The starting design was a 114-residue nanobody (VHH) directed at a bacterial SET domain-containing protein. All structures and binding effects described here were predicted by computation, not measured.

Starting nanobody: QVQLQESGGGLVQAGGSLRLSCAASGSTSGIYAMGWYRQAPGKQREFVAISLNDRTVYAGSVKGRFTISRDNAKNTVYLQMNSLEPEDTAVYYCNVPKDGREYWGQGTQVTVSA

Target: MLLIDTYVGPSAIEGVGVFAAEPIRAGQMIYRFAPEFDRLIALAELDSLPESIRRFVDRYTYPYPGKPDVLVLDADNGRHMNHSLTPNTDFRDSVYGYAIADIAPGEEITCNYSEFEPGFEMMPSLVAAHARANGSDPSHAG

Predicted starting complex, target first:
């Protein structure tokens, strides 16, 4: 659950991203894990879902901290936050996320997915596939 | 519940140094972040520094003069303040976010005389 005002818009990284709607100061707490607000999806239930919904879940969820058979779908803009190797946030704590730089209104908020998704790896082909899926790369038919 | 006890404030001449301490007690298991904020008269409370486990972040106005450190075994955060200026005069507050809440100390006065 994001604790600051944001909006979703086109991202230079990929697809859509999350942007600050207000000034964010370095060290400010910006996110709280909120299982009372977010959607929890058991892995055992995925096979009963339509194929399009399984793709949505695969794209927009992360593992429940300490419960590997449960996925979390952020109920707010937070699910659209893009990955960066040079993020402006810290998500290494399982409950809170923090800004690690001043973030002006209109700047994209990013995180490093490896801080909360074990085994995450950004492949060059995955970056290209995300760009093609959003129609941002004319070098790939897509 | 987390209780925060601050110490080390006082009066110092410009160019001097002070070391603030803040000890956390109570339900301290899993404290990730410990930080310092300050409030001068007639101003909003402003960020000074935070320790995010092994990462430190500073406000631009104090970078190079102040050093945050912590002792996780004691659940204690320190702020070493060097080259103090009259503009550093404020009440300094310890901050610990935990369990969906932010805990604050009572504040300690730092006064820097010309």

Residues are numbered sequentially along each chain, without an antibody numbering scheme. The nanobody sat over a target loop carrying Asp90, Arg92 and Asp93 and a strand carrying Tyr96 and Tyr98. In CDR1, Tyr32 hydrogen-bonded to the target's Asp90 and Arg92 and, with Ala33, rested against its Tyr98. In CDR2, Leu52 lay against target Asp90 and Tyr98, while Asp54 and Arg55 formed salt bridges to target Arg92 and Asp90, respectively. The binder's Val57 and framework Phe47 covered the area around target Ala26, and the CDR3 backbone hydrogen-bonded to target Tyr96.

Each variant was made from and compared with the template, meaning the best design up to that point.

## Variant 1: Tyr32Val

Tyr32Val, in CDR1, was expected to hurt binding severely. The tyrosine had nestled among the target's Asp90, Arg92, Asp93 and Tyr98. Valine is much shorter and has no hydroxyl, so it probably could replace neither the ring's contacts nor the hydrogen bonds. The variant could not be placed reliably on the target.

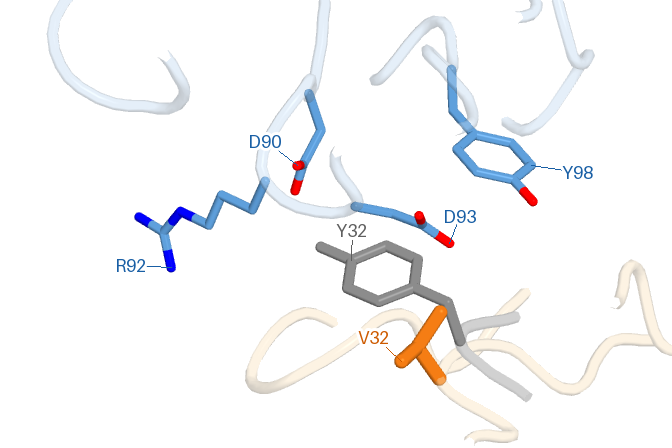
Tyr32Val, with the old side chain in gray, the new one in orange, and target Asp90, Arg92, Asp93 and Tyr98 in blue. These views use one predicted model apiece and draw its polar contacts as dashes; the discussion ignores those that don't recur across predictions.

## Variant 2: Tyr32Lys, Arg55Lys, Pro97Ile, Glu102Trp

Together, Tyr32Lys, Arg55Lys, Pro97Ile and Glu102Trp were expected to hurt badly. No dependable binding mode emerged. In the template, Arg55 had paired with target Asp90, Pro97 had leaned on target Met29 and Tyr98, and Glu102 had grazed that methionine. Lysine at binder position 32 would remove the ring and bring positive charge near target Arg92, a plausible penalty, though no single change can be blamed.

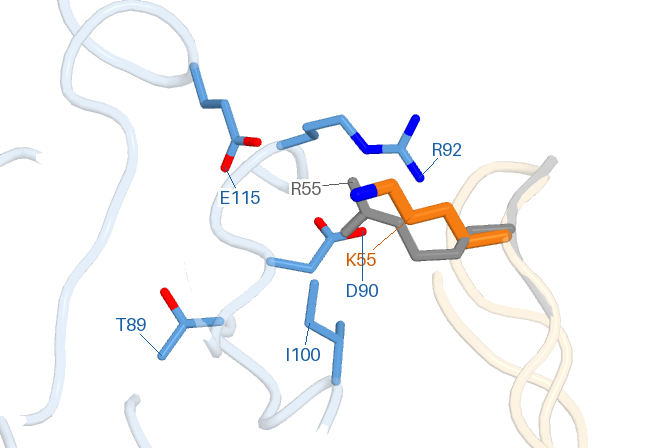
Arg55Lys, with the variant laid onto the template's pose, beside target Asp90, Arg92 and Ile100.

## Variant 3: Leu52Phe, Val57Leu

The CDR2 pair Leu52Phe and Val57Leu was expected to hurt by a wide margin. Leu52 had fitted against target Asp90 and Tyr98, with a backbone hydrogen bond to target Arg92, and Val57 had touched target Ala26 and Ile100. Both replacements stayed hydrophobic but added bulk, perhaps crowding the interface. The complex was too uncertain to show this.

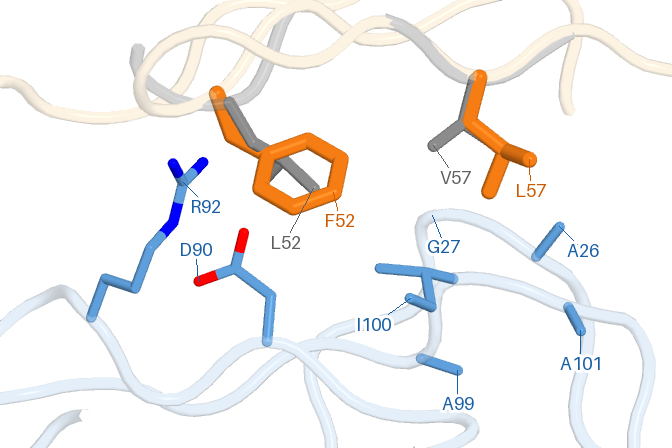
Leu52Phe and Val57Leu, overlaid on the template's pose, near target Ala26, Gly27, Asp90, Arg92 and Ile100.

## Variant 4: Ala33Arg, Leu52Phe, Lys98Phe, Asp99Asn

Combining Ala33Arg, Leu52Phe, Lys98Phe and Asp99Asn was expected to hurt greatly, and left no trustworthy complex. The binder's Ala33 and Leu52 had both abutted target Tyr98, where larger side chains may have lacked room. In CDR3, Lys98 had only brushed target Tyr96, and Asp99 had bonded to it through the backbone. The individual effects could not be separated.

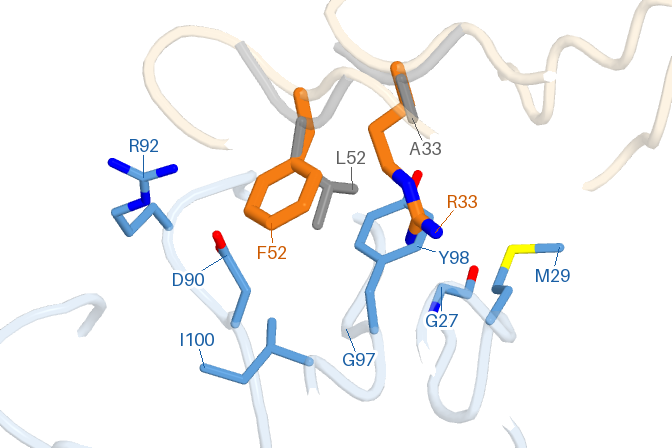
Ala33Arg and Leu52Phe, overlaid on the template's pose, with target Met29, Asp90, Arg92 and Tyr98.

## Variant 5: Arg55Pro, Gly100Ala

Arg55Pro with Gly100Ala was expected to hurt substantially. Proline cannot form the salt bridge that Arg55 had made to target Asp90, and it restricts the backbone, which may have reshaped CDR2. In CDR3, Gly100 had made a backbone hydrogen bond to target Tyr96. Whether alanine kept it was unclear, because the nanobody's placement was unresolved.

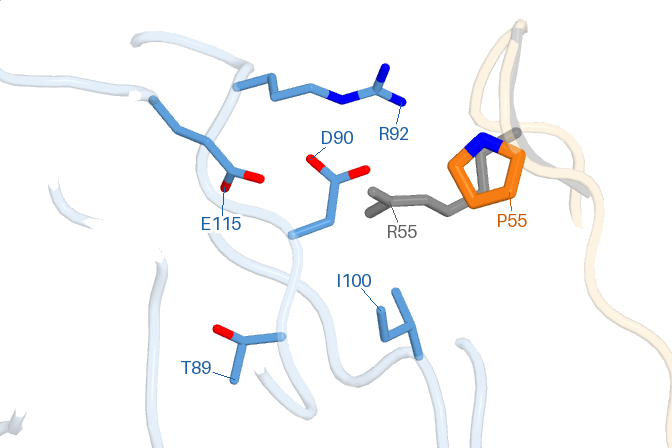
Arg55Pro, superimposed on the template's pose, near target Asp90, Arg92 and Ile100.

## Variant 6: Ser29Phe, Gly30Asn

The CDR1 changes Ser29Phe and Gly30Asn were expected to help, and this variant became the template. Neither position made lasting contact with the target before or after, and nearby Tyr32 lost its packing against target Asp90 while keeping the hydrogen bond. The contacts therefore did not explain the gain, although an effect on loop shape is possible.

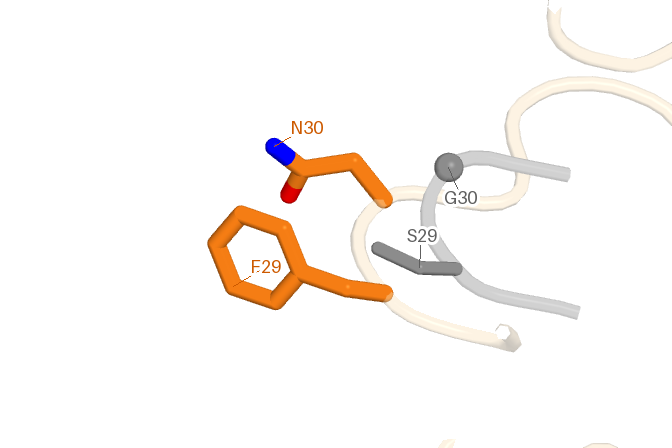
Ser29Phe and Gly30Asn, with no target residue close enough to be drawn.

## Variant 7: Leu52Met

On its own, Leu52Met was expected to hurt severely. No reliable binding mode remained. Methionine resembles leucine in size and hydrophobicity but is unbranched and more flexible. This suggests that the spot beside target Asp90 and Tyr98 depended on leucine's shape as well as its nonpolar character.

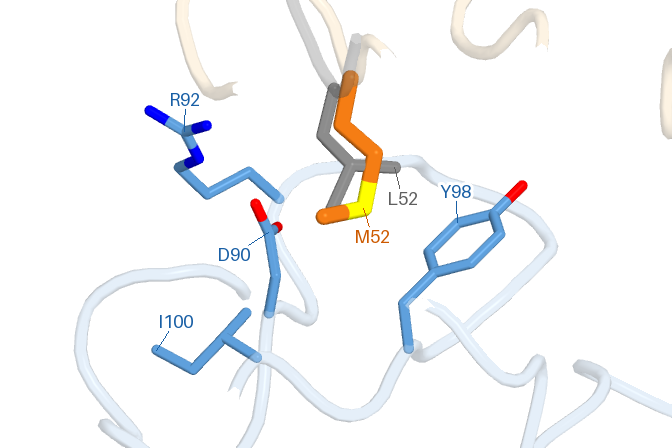
Leu52Met among target Asp90, Arg92, Tyr98 and Ile100.

## Variant 8: Ile50Tyr, Glu102Asp

Ile50Tyr and Glu102Asp were expected to make little difference and were not kept. Ile50 in CDR2 had touched target Tyr98, and Glu102 in CDR3 had touched target Met29. The variant was modelled in a different pose, with Tyr50 against target Leu43, Pro68 and Asp69, and Asp102 near the like charge of that aspartate. The similar outcome thus did not show that the original site tolerated these changes.

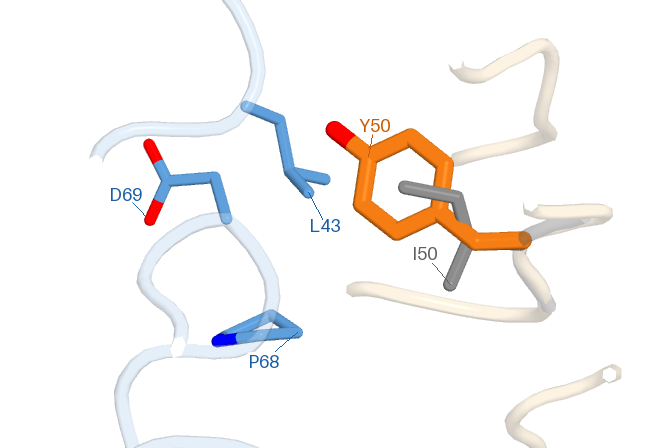
Ile50Tyr, with the old binder laid onto the new pose, beside target Leu43, Pro68 and Asp69.

## Variant 9: Leu52Phe

Leu52Phe alone was expected to hurt badly, and gave no credible complex. A rigid ring probably did not fit where leucine had met target Asp90 and Tyr98. This change could have accounted for the losses in variants 3 and 4, though that does not clear the changes made alongside it.

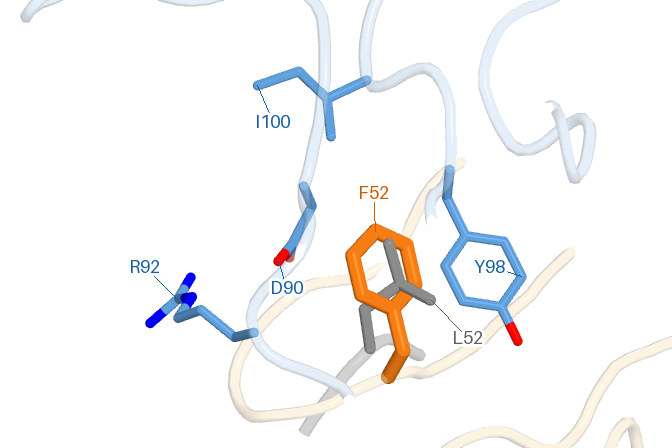
Leu52Phe next to target Asp90, Arg92, Tyr98 and Ile100.

## Variant 10: Tyr32Trp, Lys98Gln

Pairing Tyr32Trp with Lys98Gln was expected to hurt greatly. Tryptophan still lay against target Arg92 and Asp93, but the hydrogen bonds to target Asp90 and Arg92 were gone. Both it and the binder's Pro97 also lost contact with target Tyr98. Gln98 merely skimmed target Tyr96, as lysine had, so position 32 was the likelier cause. An aromatic ring was apparently not enough there.

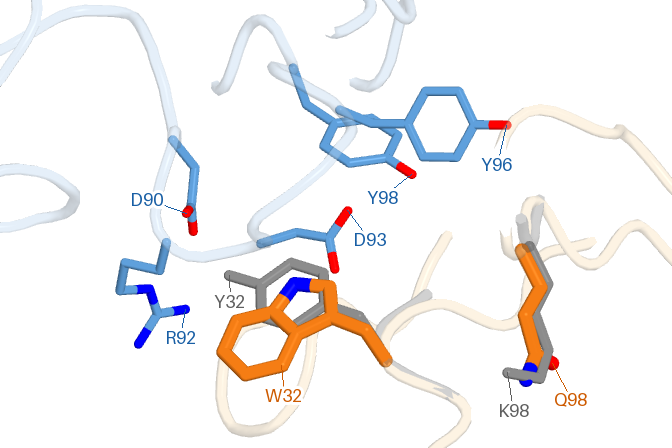
Tyr32Trp and Lys98Gln with target Asp90, Arg92, Asp93, Tyr96 and Tyr98.

## Variant 11: Val57Ile

Val57Ile, in CDR2, was expected to help and was carried forward. Isoleucine kept valine's contacts with target Ala26 and Ile100 and also reached target Gly27. It retains valine's branching next to the backbone while adding one carbon, which probably filled the space better. Elsewhere, the binder's Phe47 shifted from target Ala26 and Gly27 to Arg25, and its Pro97 lost contact with target Tyr98.

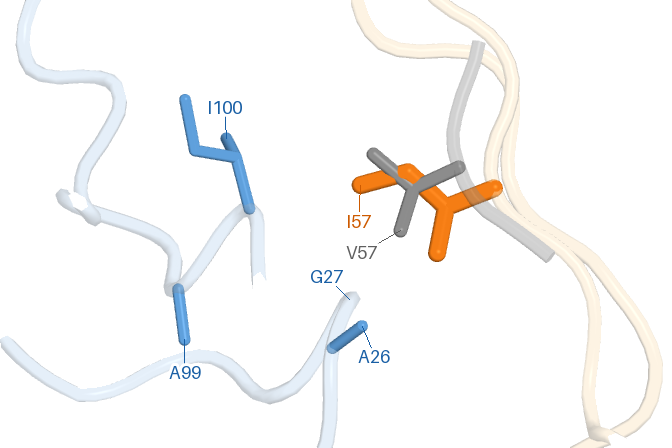
Val57Ile beside target Ala26, Gly27, Ala99 and Ile100.

## Variant 12: Tyr32Gly, Ile50Arg, Leu52Phe, Pro97Asp

As a set, Tyr32Gly, Ile50Arg, Leu52Phe and Pro97Asp were expected to hurt severely. The nanobody could no longer be positioned with confidence. Leu52Phe had already been damaging alone, and glycine removed the Tyr32 side chain entirely. The other changes put charges where Ile50 had met target Tyr98 and Pro97 had met target Met29 and Tyr96, probably a poor match for those largely nonpolar surfaces.

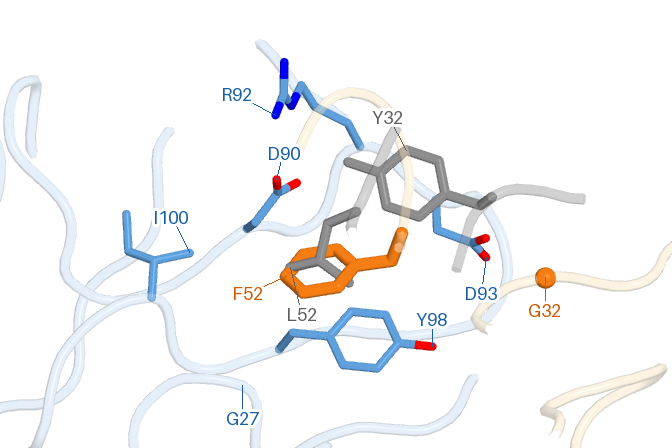
Tyr32Gly and Leu52Phe near target Asp90, Arg92, Asp93 and Tyr98.

## Variant 13: Thr28Val, Asp54Glu, Gly100Tyr, Arg101Glu

Thr28Val, Asp54Glu, Gly100Tyr and Arg101Glu were together expected to help, and all entered the template. The binder's new Tyr100 kept the backbone hydrogen bond to target Tyr96 and laid its ring against target Arg32, Phe33 and Val95. Glu54 preserved the salt bridge to target Arg92, Glu101 preserved a backbone bond to target Tyr96, and position 28 still made no stable contact. The added aromatic packing is a plausible explanation, but no variant isolated it.

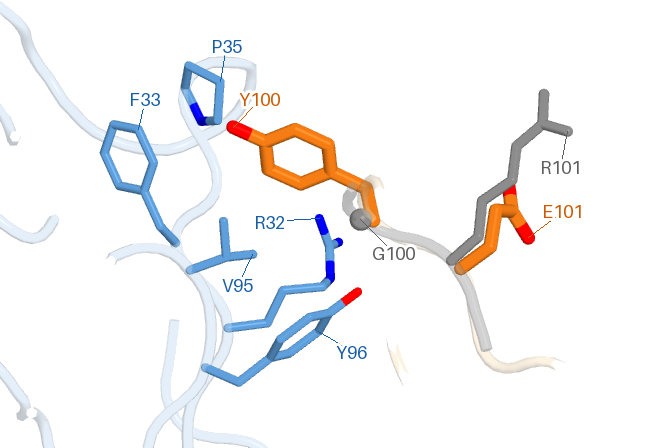
Gly100Tyr and Arg101Glu with target Arg32, Phe33, Pro35, Val95 and Tyr96.

## Variant 14: Lys98Ile, Tyr100Trp

The CDR3 changes Lys98Ile and Tyr100Trp were expected neither to help nor to hurt, so the template stood. Tryptophan covered the same target residues as tyrosine plus Pro35, and hydrogen-bonded to the backbone of target Phe33, but the backbone bond to target Tyr96 was no longer seen. These differences may have cancelled out. Ile98, like lysine, scarcely reached target Tyr96.

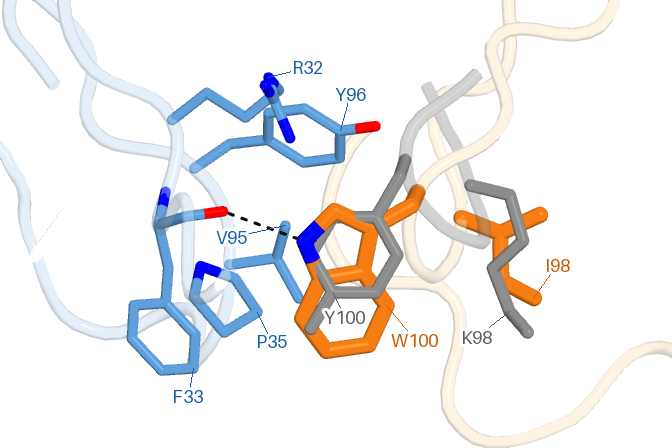
Lys98Ile and Tyr100Trp with target Arg32, Phe33, Pro35, Val95 and Tyr96.

## Variant 15: Leu52Ser, Glu102Phe

Leu52Ser with Glu102Phe was expected to hurt by a large margin, and the binding mode was left uncertain. Small, polar serine would give up much of leucine's contact with target Asp90 and Tyr98, whereas Glu102 had only grazed target Met29. Position 52 was the stronger suspect, although serine was not tested alone.

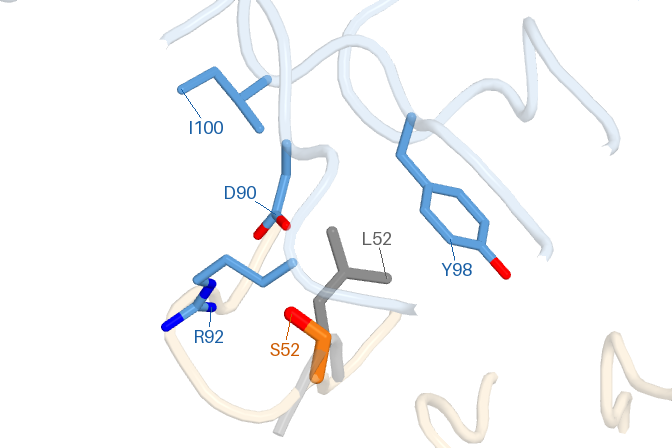
Leu52Ser, overlaid on the template's pose, among target Asp90, Arg92, Tyr98 and Ile100.

## The resulting design

Variant 13 was the best overall and was predicted to bind far better than the starting design. It carried Thr28Val, Ser29Phe, Gly30Asn, Asp54Glu, Val57Ile, Gly100Tyr and Arg101Glu.

Final nanobody: QVQLQESGGGLVQAGGSLRLSCAASGSVFNIYAMGWYRQAPGKQREFVAISLNERTIYAGSVKGRFTISRDNAKNTVYLQMNSLEPEDTAVYYCNVPKDYEEYWGQGTQVTVSA

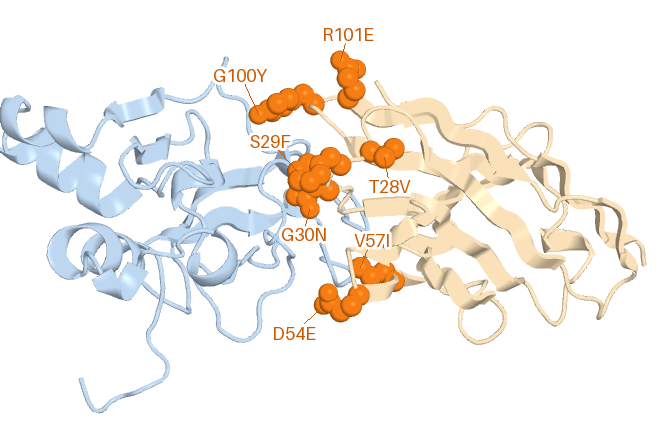
The whole final complex, with the target in pale blue, the binder in pale orange and the side chains that differ from the start as orange spheres.

## What the target wants

The predictions favored keeping the binder's Tyr32 and Leu52 against target Asp90, Arg92 and Tyr98: a ring with a hydrogen-bonding hydroxyl at 32 and a branched aliphatic side chain at 52. Around them, the best design had nonpolar Ala33, Ile50 and Pro97, an acid at 54 facing target Arg92, and Arg55 facing target Asp90, though none of these was varied alone.

Predicted gains came outside that core. Isoleucine was favored at binder position 57, against target Ala26, Gly27 and Ile100. An aromatic residue at 100, facing target Arg32, Phe33 and Val95, was favored as part of a group, as were the binder's Phe29 and Asn30, which had no lasting target contacts. The predictions argued against replacing Tyr32 or Leu52, even with similar residues, and less directly against adding charge or bulk beside target Tyr98 or putting proline at binder position 55.